Scientist: The surface this antibody Fv covers is a stretch of helix and neighboring loops on the mannitol-specific phosphotransferase enzyme IIA component of Mycoplasma pneumoniae.

The target sequence is: MKLLKNNIYINVYLKNKQEIFEFVFKKFKEDGAVLDSFLPAIVERDKAASVAIGNYLFLPHPVYDEIANIQKEKMVFIGLKDVINIDGQPIKFICGLALKGEHQMDALQSLAIAFSDPEEVEKLVKDKDLTQDKVLEFLAKHN

The starting design is: VH: QVQLVQSGAEVKKPGASVKVSCKAFGYTFKMYAIHWVRQAPGQGLEWVGWILMKVDFANYAQKFQGRVTMTRDTSISTAYMELSRLRSDDTAVYYCARFNIFILYNDIWGQGTMVTVSS VL: DIQMTQSPSSVSASVGDRVTIACRASESRNKLLNWYQQRPGKAPQLLIYATSKLASGVPSRFSGSGSGTDFTLTINSLQPEDFATYYCQQIYGFRATFGGGTKLEIK

Predicted structure:
């Protein structure tokens, strides 16, 4: 998985879907990873089929073919301070993807593995001492 | 022509095992998952589990934990489901279905494999 | 785990009728709800995904809606080829759960 430790943000306060998309976009924009049109692309992807996929996970990413907005490949992981409700589901974790082609599919499959066990996700949700290293360990568990 | 072709019908005794195959054609096998779904005679659809193709990882419905194993051989674009310690209520048609992990749906289904468990 | 309840279990209707099939989740869900059509003796086919999006080649007389725990499939102007059993499917945490099915019989 291409997630770097300094792209993991813990105890972040975000209230809703719009704030999440803007935060993810800002982190990618600051590094020159994406063009301005990346923000509406992830919004449109979520409208096509919600990226609140269960087990506390929210997954901002563009449609597979919309790679022109991506200048450098990057991932961001966000642990929220509080659980929030999005599309009728509790959300604690966000993983934003600025990845192209097969790298995006690889990341989606890795996240599917990591978030496949509800009990392990619940442990992560309830961990009051969550760290960047614990997030990396959780994501690498089956990789 | 995108399709999934399953192995033929099986008749088994209680306590035996069955292994059903599902061969993929016409698409990049590693880019999708495979779901296994069964349907007892006259009954609805029941999800058994899913398996990833690129990485050897499977996830099973709780009802089947300890009795089902899903595997794949990417060199021949084939997924497998093995169900052990068969009993009469395992009699069903077993479907494989391609799962689009991007949009989260089953868009291509195999023709089904009838497994009959009788003494 | 999540329970998906479909109603009615069967319905008999005439060509040209409007039919509505309900699917209820035991807990509030994220609109990752799909509908499948299964004709007698055939494998299921994807009809609707993400609650309301028509799969490729599906006629516009089919529509889906819903949120929270309550979802519906509507067939406007029923046709003879719509004789089939319909299943809802919830995707949650990459896992799937099917409803019990609704058999649609043409009068």
């Amino acid at each position: 998985m291409k997630l770097l430790k300094n792209n993991i943000y813990i105890n972040v306060y975000l209230k809703n879907k719009q704030e999440i998309f803007e935060f993810v976009f800002k982190k990618f924009k600051e590094d020159g990873a994406v063009l301005d049109s990346f923000l509406p692309a992830i919004v449109e992807r979520d409208k096509a089929a919600s990226v609140a996929i269960g087990n506390y996970l929210f997954l901002p990413h563009p449609v597979y073919d919309e790679i022109a907005n991506i200048q450098k490949e990057k991932m961001v992981f966000i642990g929220l301070k509080d659980v929030i409700n999005i599309d009728g589901q509790p959300i604690k974790f966000i993983c934003g993807l600025a990845l192209k082609g097969e790298h995006q599919m690889d990341a989606l499959q890795s996240l599917a593995i990591a978030f496949s066990d509800p009990e392990e996700v619940e442990k992560l949700v309830k961990d009051k001492d969550l760290t960047q290293d614990k997030v990396l360990e959780f994501l690498a568990k089956h990789n | 022509q995108v399709q999934l072709v399953q192995s033929g019908a099986e008749v088994k005794k209680p306590g035996a095992s069955v292994k059903v195959s599902c061969k993929a054609f016409g698409y990049t096998f590693k880019m999708y998952a495979i779901h296994w779904v069964r349907q007892a005679p006259g009954q609805g659809l029941e999800w058994v589990g899913w398996i990833l193709m690129k990485v050897d990882f499977a996830n099973y419905a709780q009802k089947f934990q300890g009795r089902v194993t899903m595997t794949r051989d990417t060199s021949i674009s084939t997924a497998y489901m093995e169900l052990s310690r068969l009993r009469s209520d395992d009699t069903a048609v077993y479907y494989c279905a391609r799962f689009n992990i991007f949009i989260l749906y089953n868009d291509i289904w195999g023709q089904g494999t009838m497994v009959t468990v009788s003494s | 785990d999540i329970q998906m309840t479909q109603s009615p279990s069967s319905v008999s209707a005439s060509v040209g009728d409007r039919v509505t099939i309900a699917c209820r989740a035991s807990e509030s869900r994220n609109k990752l709800l799909n509908w499948y059509q299964q004709r007698p003796g055939k494998a299921p086919q994807l009809l609707i995904y993400a609650t309301s999006k028509l799969a490729s080649g599906v006629p516009s007389r089919f529509s889906g809606s819903g949120s929270g725990t309550d979802f519906t499939l509507t067939i406007n102007s029923l046709q003879p080829e719509d004789f089939a059993t319909y299943y809802c499917q919830q995707i949650y945490g990459f896992r799937a759960t099917f409803g019990g099915g609704t058999k649609l019989e043409i009068k």

Colleague: All structures and outcomes here are computational predictions, presumably sensible but not measured. Numbering is sequential along each chain. Binder residues carry VH or VL, and unmarked residues are the target's.

Scientist: What does VH Phe102 to Ser do?

Colleague: It ranks higher and becomes the parent sequence, the baseline for the next trial. In CDR-H3, the ring lies against His61, Tyr64, Met105 and Leu108. Serine trades that packing for a hydrogen bond to His61 and keeps the backbone bond to Arg45, suggesting a small polar group suits this site.

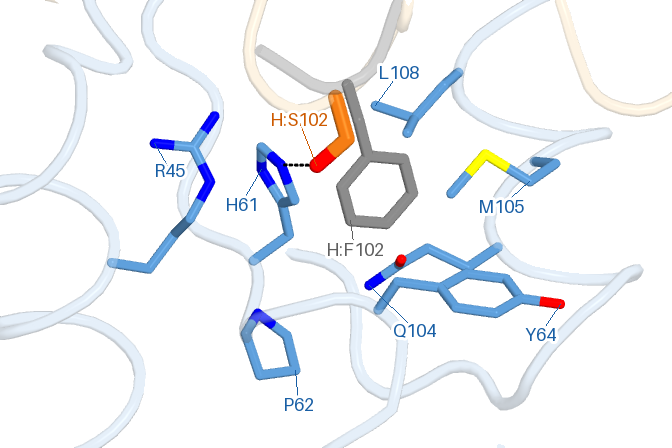
VH Phe102 to Ser near Arg45, His61 and Met105, with the old side chain gray, the new orange and target residues blue. Throughout, dashed lines are the polar contacts of just the one model drawn; the description keeps to bonds found in a majority of the models.

Scientist: And VH Trp50 to Leu?

Colleague: It underperforms in silico and is dropped. This CDR-H2 tryptophan only grazes Ala112, and leucine makes no lasting contact. VL contacts with Ala48 and Ala49 also vanish, so the ring may support the surrounding loops.

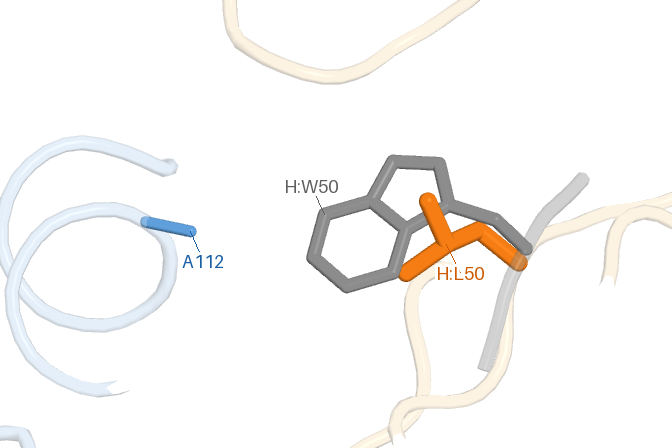
VH Trp50 to Leu beside Ala112.

Scientist: What about VL Arg29 to Ile?

Colleague: It is computed to be slightly favorable and is kept. Both side chains merely brush Gln89, but their CDR-L1 neighbors gain hydrogen bonds to Gln89 and Ser50, so the benefit may be indirect.

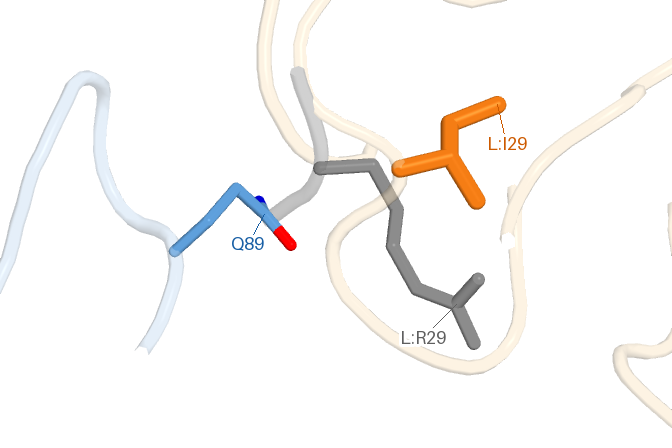
VL Arg29 to Ile beside Gln89.

Scientist: Suppose VH Lys30 to Glu, VH Val55 to Gln and VL Asn30 to Arg come together?

Colleague: They rank far lower, so the parent sequence stands. VH Glu30 keeps a backbone bond to Gln109, and VH Gln55 adds bonds to Asp106 and Ser110. VL Arg30 abandons Ser50 and Ala52 for Gly88, which may be costly, though no substitution is isolated.

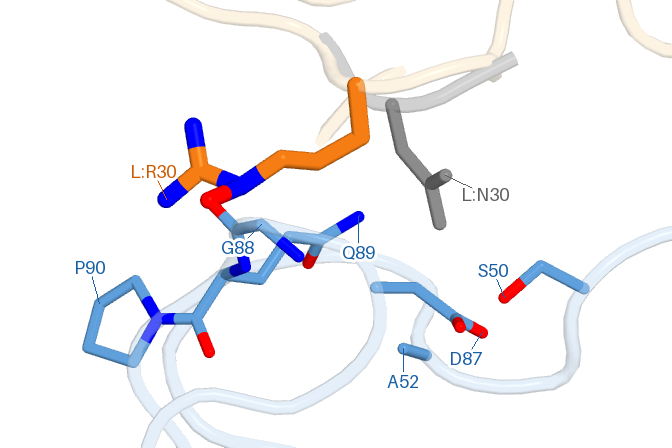
VL Asn30 to Arg among Ser50, Ala52, Gly88 and Gln89.

Scientist: How does VH Phe57 to Leu fare?

Colleague: It is predicted to bind more weakly and is discarded. Leucine still touches Ile113 and reaches His142, but VH Val55 loses Ile113 and VL Phe94 loses the target's Leu57. Those losses may outweigh the gains.

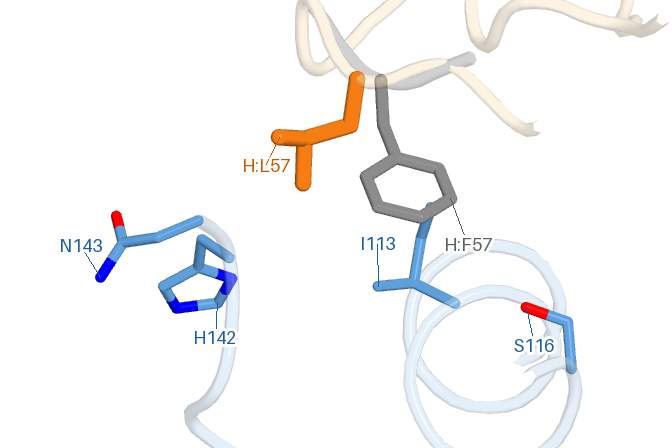
VH Phe57 to Leu near Ile113 and His142.

Scientist: And VH Met31 to Leu?

Colleague: It ranks about level, so methionine stays. Either hydrophobic side chain in CDR-H1 rests against Tyr64, Glu102 and Met105.

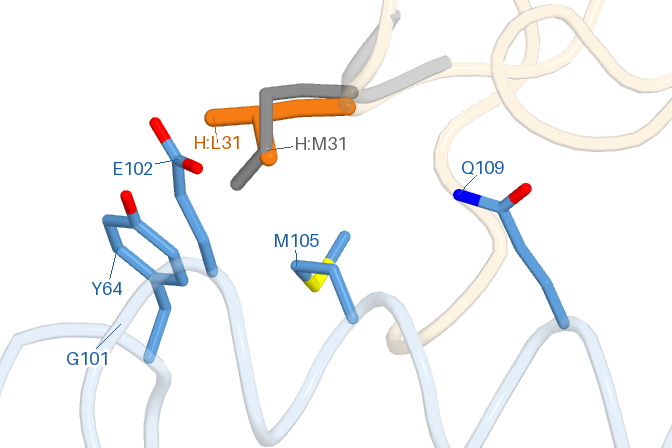
VH Met31 to Leu near Tyr64, Glu102 and Met105.

Scientist: What happens with VH Val55 to Tyr?

Colleague: It is slightly superior by the score and carries forward. Valine meets only Ile113, whereas tyrosine also covers Gln109 and hydrogen-bonds to Ser110. A ring tipped with a hydroxyl plausibly suits this partly polar helix face.

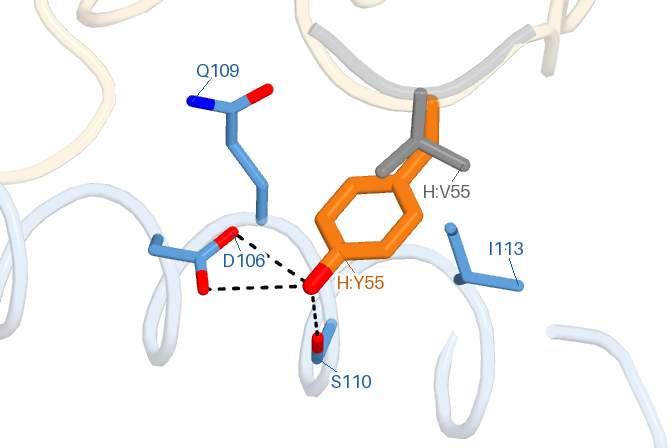
VH Val55 to Tyr near Gln109, Ser110 and Ile113.

Scientist: And VL Tyr92 to Leu?

Colleague: Leucine narrowly outperforms in silico and is adopted. From CDR-L3 it preserves the packing against Ile53, Gly54 and Gln89 but gives up a hydrogen bond to Gln89. The contacts do not explain the gain.

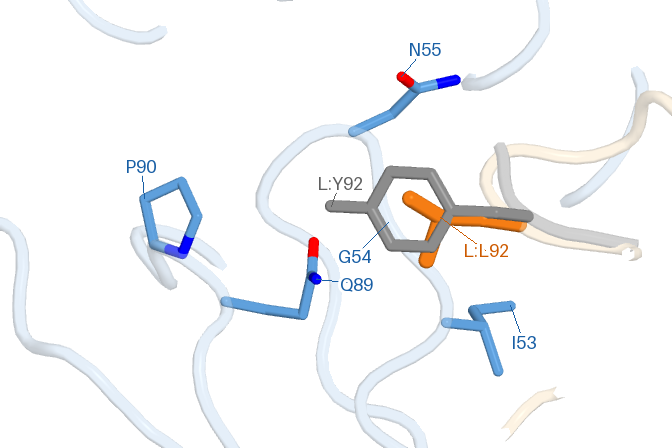
VL Tyr92 to Leu near Ile53, Gly54 and Gln89.

Scientist: What about VH Lys30 to Thr?

Colleague: It is computed to be roughly neutral, and lysine remains. The bond to Gln109 uses the binder's backbone, which either residue supplies.

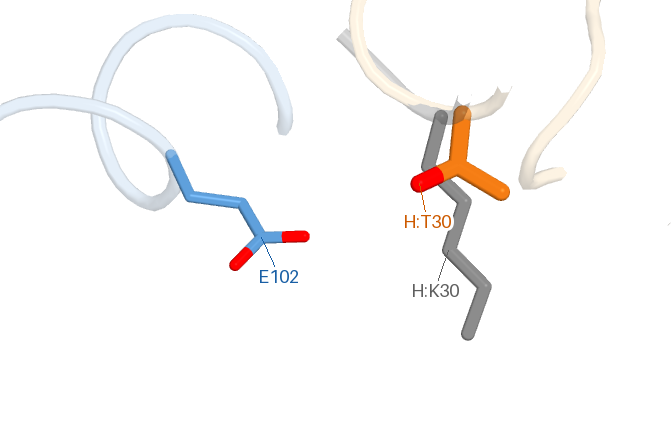
VH Lys30 to Thr near Glu102.

Scientist: How about VH Thr28 to His, VH Trp50 to Ile and VL Asn30 to Lys?

Colleague: That trial is far inferior by the score and is set aside. In the parent sequence, VH Thr28 skims Glu102, VH Trp50 skims Ala112, and VL Asn30 bonds to Ser50 and Ala52. The variant cannot be placed reliably, so its contacts offer no explanation.

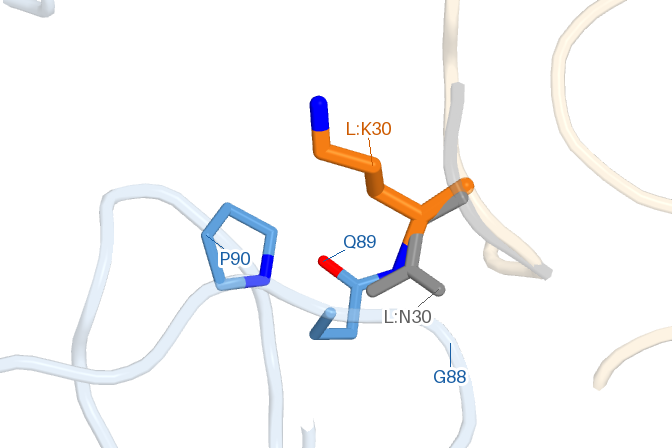
VL Asn30 to Lys near Gly88 and Gln89, with the old binder overlaid on the new pose.

Scientist: And VH Lys54 to Tyr?

Colleague: Predicted binding hardly changes, so lysine stays. Its salt bridge to Asp106 gives way to a hydrogen bond with Glu102 and packing against Gln109, perhaps an even trade.

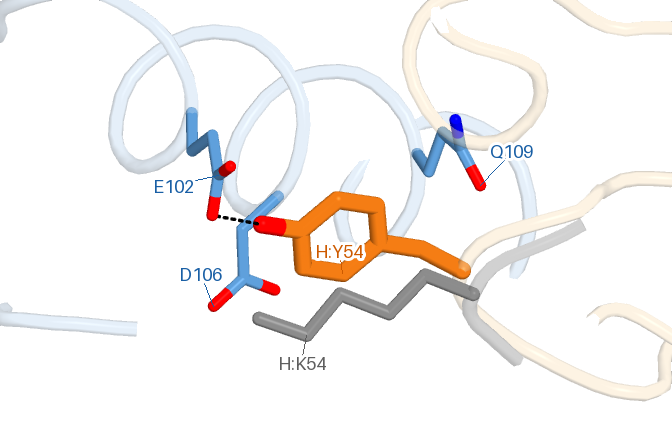
VH Lys54 to Tyr near Glu102, Asp106 and Gln109.

Scientist: What does VL Phe94 to Thr do?

Colleague: It is predicted to bind far more weakly and is rejected. The CDR-L3 ring spans Ile53, Leu57, Ala112 and Phe115, while threonine touches only Ser116. The smaller side chain probably leaves this hydrophobic patch between loop and helix uncovered.

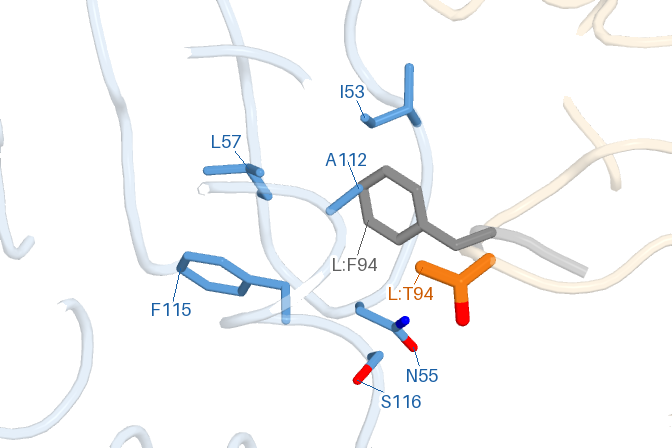
VL Phe94 to Thr among Ile53, Leu57, Ala112, Phe115 and Ser116.

Scientist: And VL Lys31 to Asp with VL Gly93 to Ser?

Colleague: The pair ranks higher and joins the parent sequence. Where lysine has no stable contact, VL Asp31 lies against Ala49 and bonds to the Ser50 backbone. VL Ser93 retains the backbone pairing with Ile53. Either substitution could be responsible.

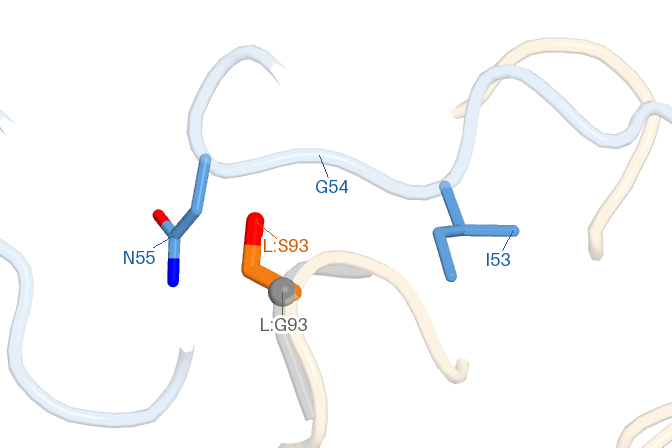
VL Gly93 to Ser beside Ile53, Gly54 and Asn55.

Scientist: What of VH Ile101 to Phe, VH Leu104 to Arg and VL Lys53 to Asn?

Colleague: This design is predicted to bind slightly more tightly, and all three are kept. VH Phe101 adds Ala112 to the packing against Leu108 and Gln109. VH Arg104 still meets Ile53, and VL Asn53 shifts a hydrogen bond from the backbone of Lys47 to that of Ala48. Their contributions cannot be separated.

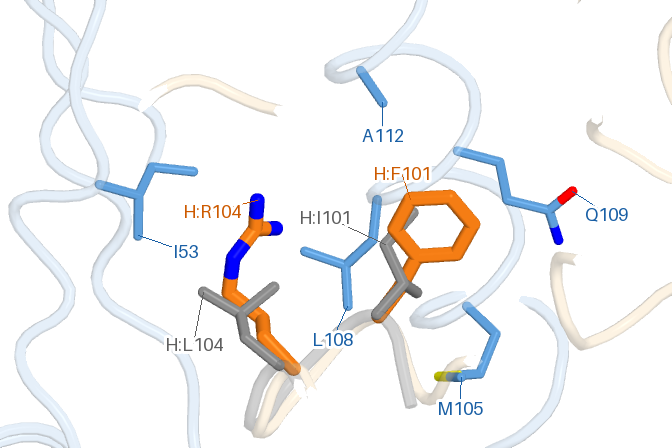
VH Ile101 to Phe and VH Leu104 to Arg near Ile53, Leu108 and Ala112.

Scientist: And VH Leu52 to Ala?

Colleague: It roughly ties in silico, so leucine remains. Alanine keeps Gln109 but loses Ile113, and new bonds from the neighboring CDR-H2 backbone to Gln109 may compensate.

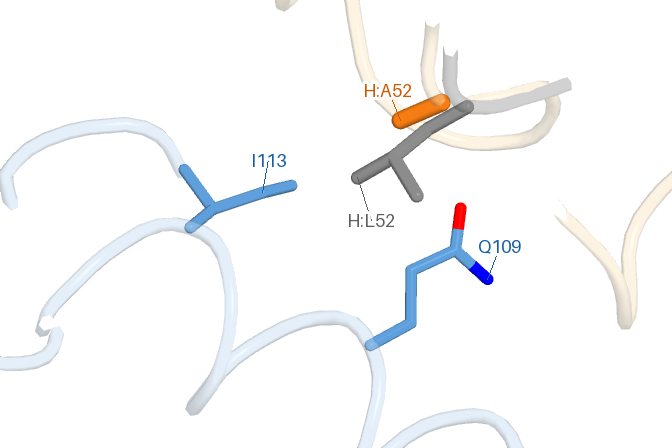
VH Leu52 to Ala beside Gln109 and Ile113.

Scientist: How do VH Thr28 to Tyr, VH Met53 to Ser and VL Ser28 to Leu fare?

Colleague: They rank about the same and are not kept. VH Tyr28 leans more fully on Glu102, VH Ser53 still just grazes Gln109, and VL Leu28 adds Gly88. The extra packing brings no evident net benefit.

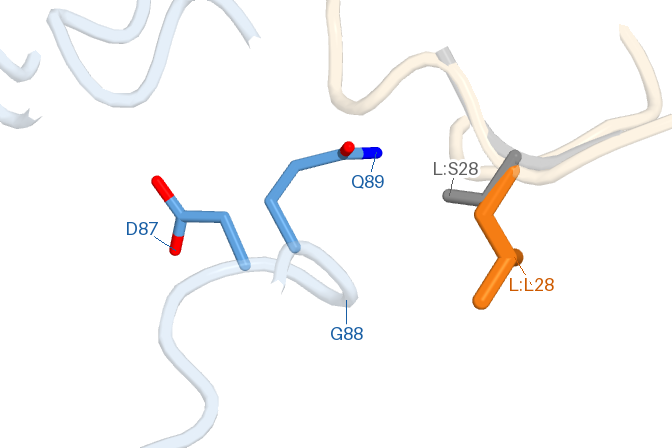
VL Ser28 to Leu near Asp87, Gly88 and Gln89.

Scientist: What about VH Leu52 to Ala, VL Asn30 to Gly and VL Ile91 to Gly?

Colleague: The combination is computed to be about neutral, leaving the parent sequence unchanged. VH Ala52 loosens contact with Gln109 and Ile113, VL Gly30 sheds bonds to Ser50, Ala52 and Gln89, and VL position 91 has no lasting contact either way. The contacts do not explain why this costs so little.

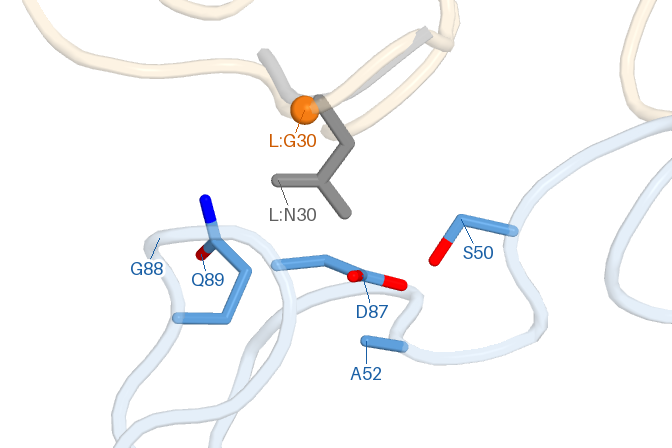
VL Asn30 to Gly near Ser50, Ala52 and Gln89.

Scientist: And VH Tyr55 to Arg, VH Ile103 to Leu and VL Asn30 to Gly?

Colleague: They are computed to be unfavorable and are dropped. VH Arg55 forms a salt bridge with Asp106 but loses Gln109, VH Leu103 keeps contact with Arg45, and VL Gly30 again loses its bonds. That glycine is tolerated in the previous trial, hinting at the VH substitutions, though its partners differ.

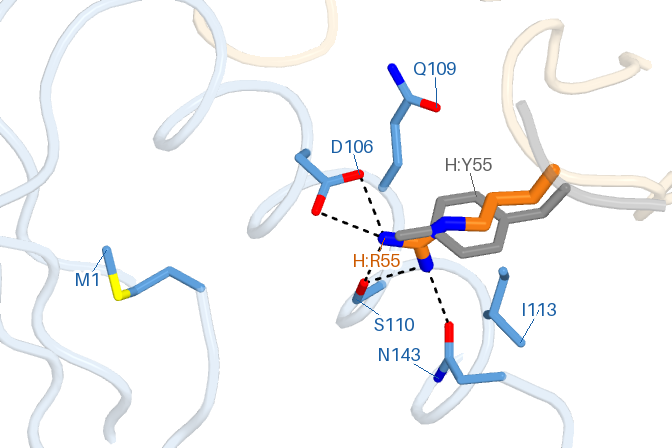
VH Tyr55 to Arg near Asp106, Gln109, Ser110 and Asn143.

Scientist: Which design ranks highest overall?

Colleague: It carries VH Tyr55, Phe101, Ser102 and Arg104, with VL Ile29, Asp31, Asn53, Leu92 and Ser93. It ranks far above the start, with a confidently predicted interface.

Its sequence is: VH: QVQLVQSGAEVKKPGASVKVSCKAFGYTFKMYAIHWVRQAPGQGLEWVGWILMKYDFANYAQKFQGRVTMTRDTSISTAYMELSRLRSDDTAVYYCARFNFSIRYNDIWGQGTMVTVSS VL: DIQMTQSPSSVSASVGDRVTIACRASESINDLLNWYQQRPGKAPQLLIYATSNLASGVPSRFSGSGSGTDFTLTINSLQPEDFATYYCQQILSFRATFGGGTKLEIK

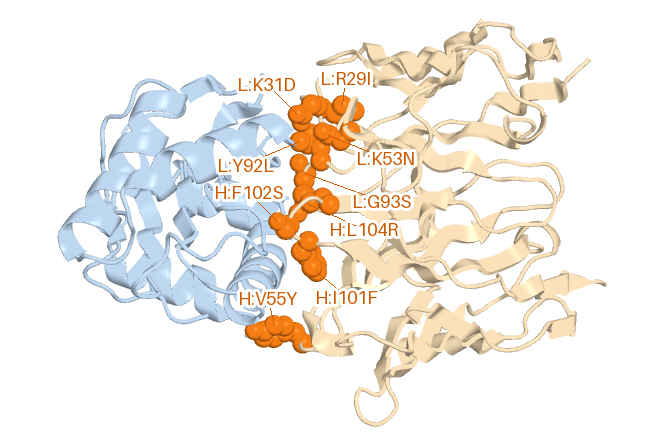
The final complex, with the target pale blue, the binder pale orange and substituted side chains as orange spheres.

Scientist: So what does this target want from a binder?

Colleague: The predictions favor a large hydrophobic ring at VL 94 over Ile53, Ala112 and Phe115, and a small hydrogen-bonding side chain at VH 102 beside His61. Along the helix, they modestly favor tyrosine at VH 55 and prefer phenylalanine to leucine at VH 57. Against the target's loop, they slightly favor leucine at VL 92. VL Asp31, VL Ser93 and VH Phe101 are supported only within combinations.

They argue against shrinking VL Phe94 or replacing VH Trp50 with an aliphatic residue, despite its faint contact. Long, positively charged side chains at VL 30 also look risky: arginine and lysine each appear in combinations ranking far lower, while glycine can be tolerated, so bulk or charge may matter more there than lost hydrogen bonds.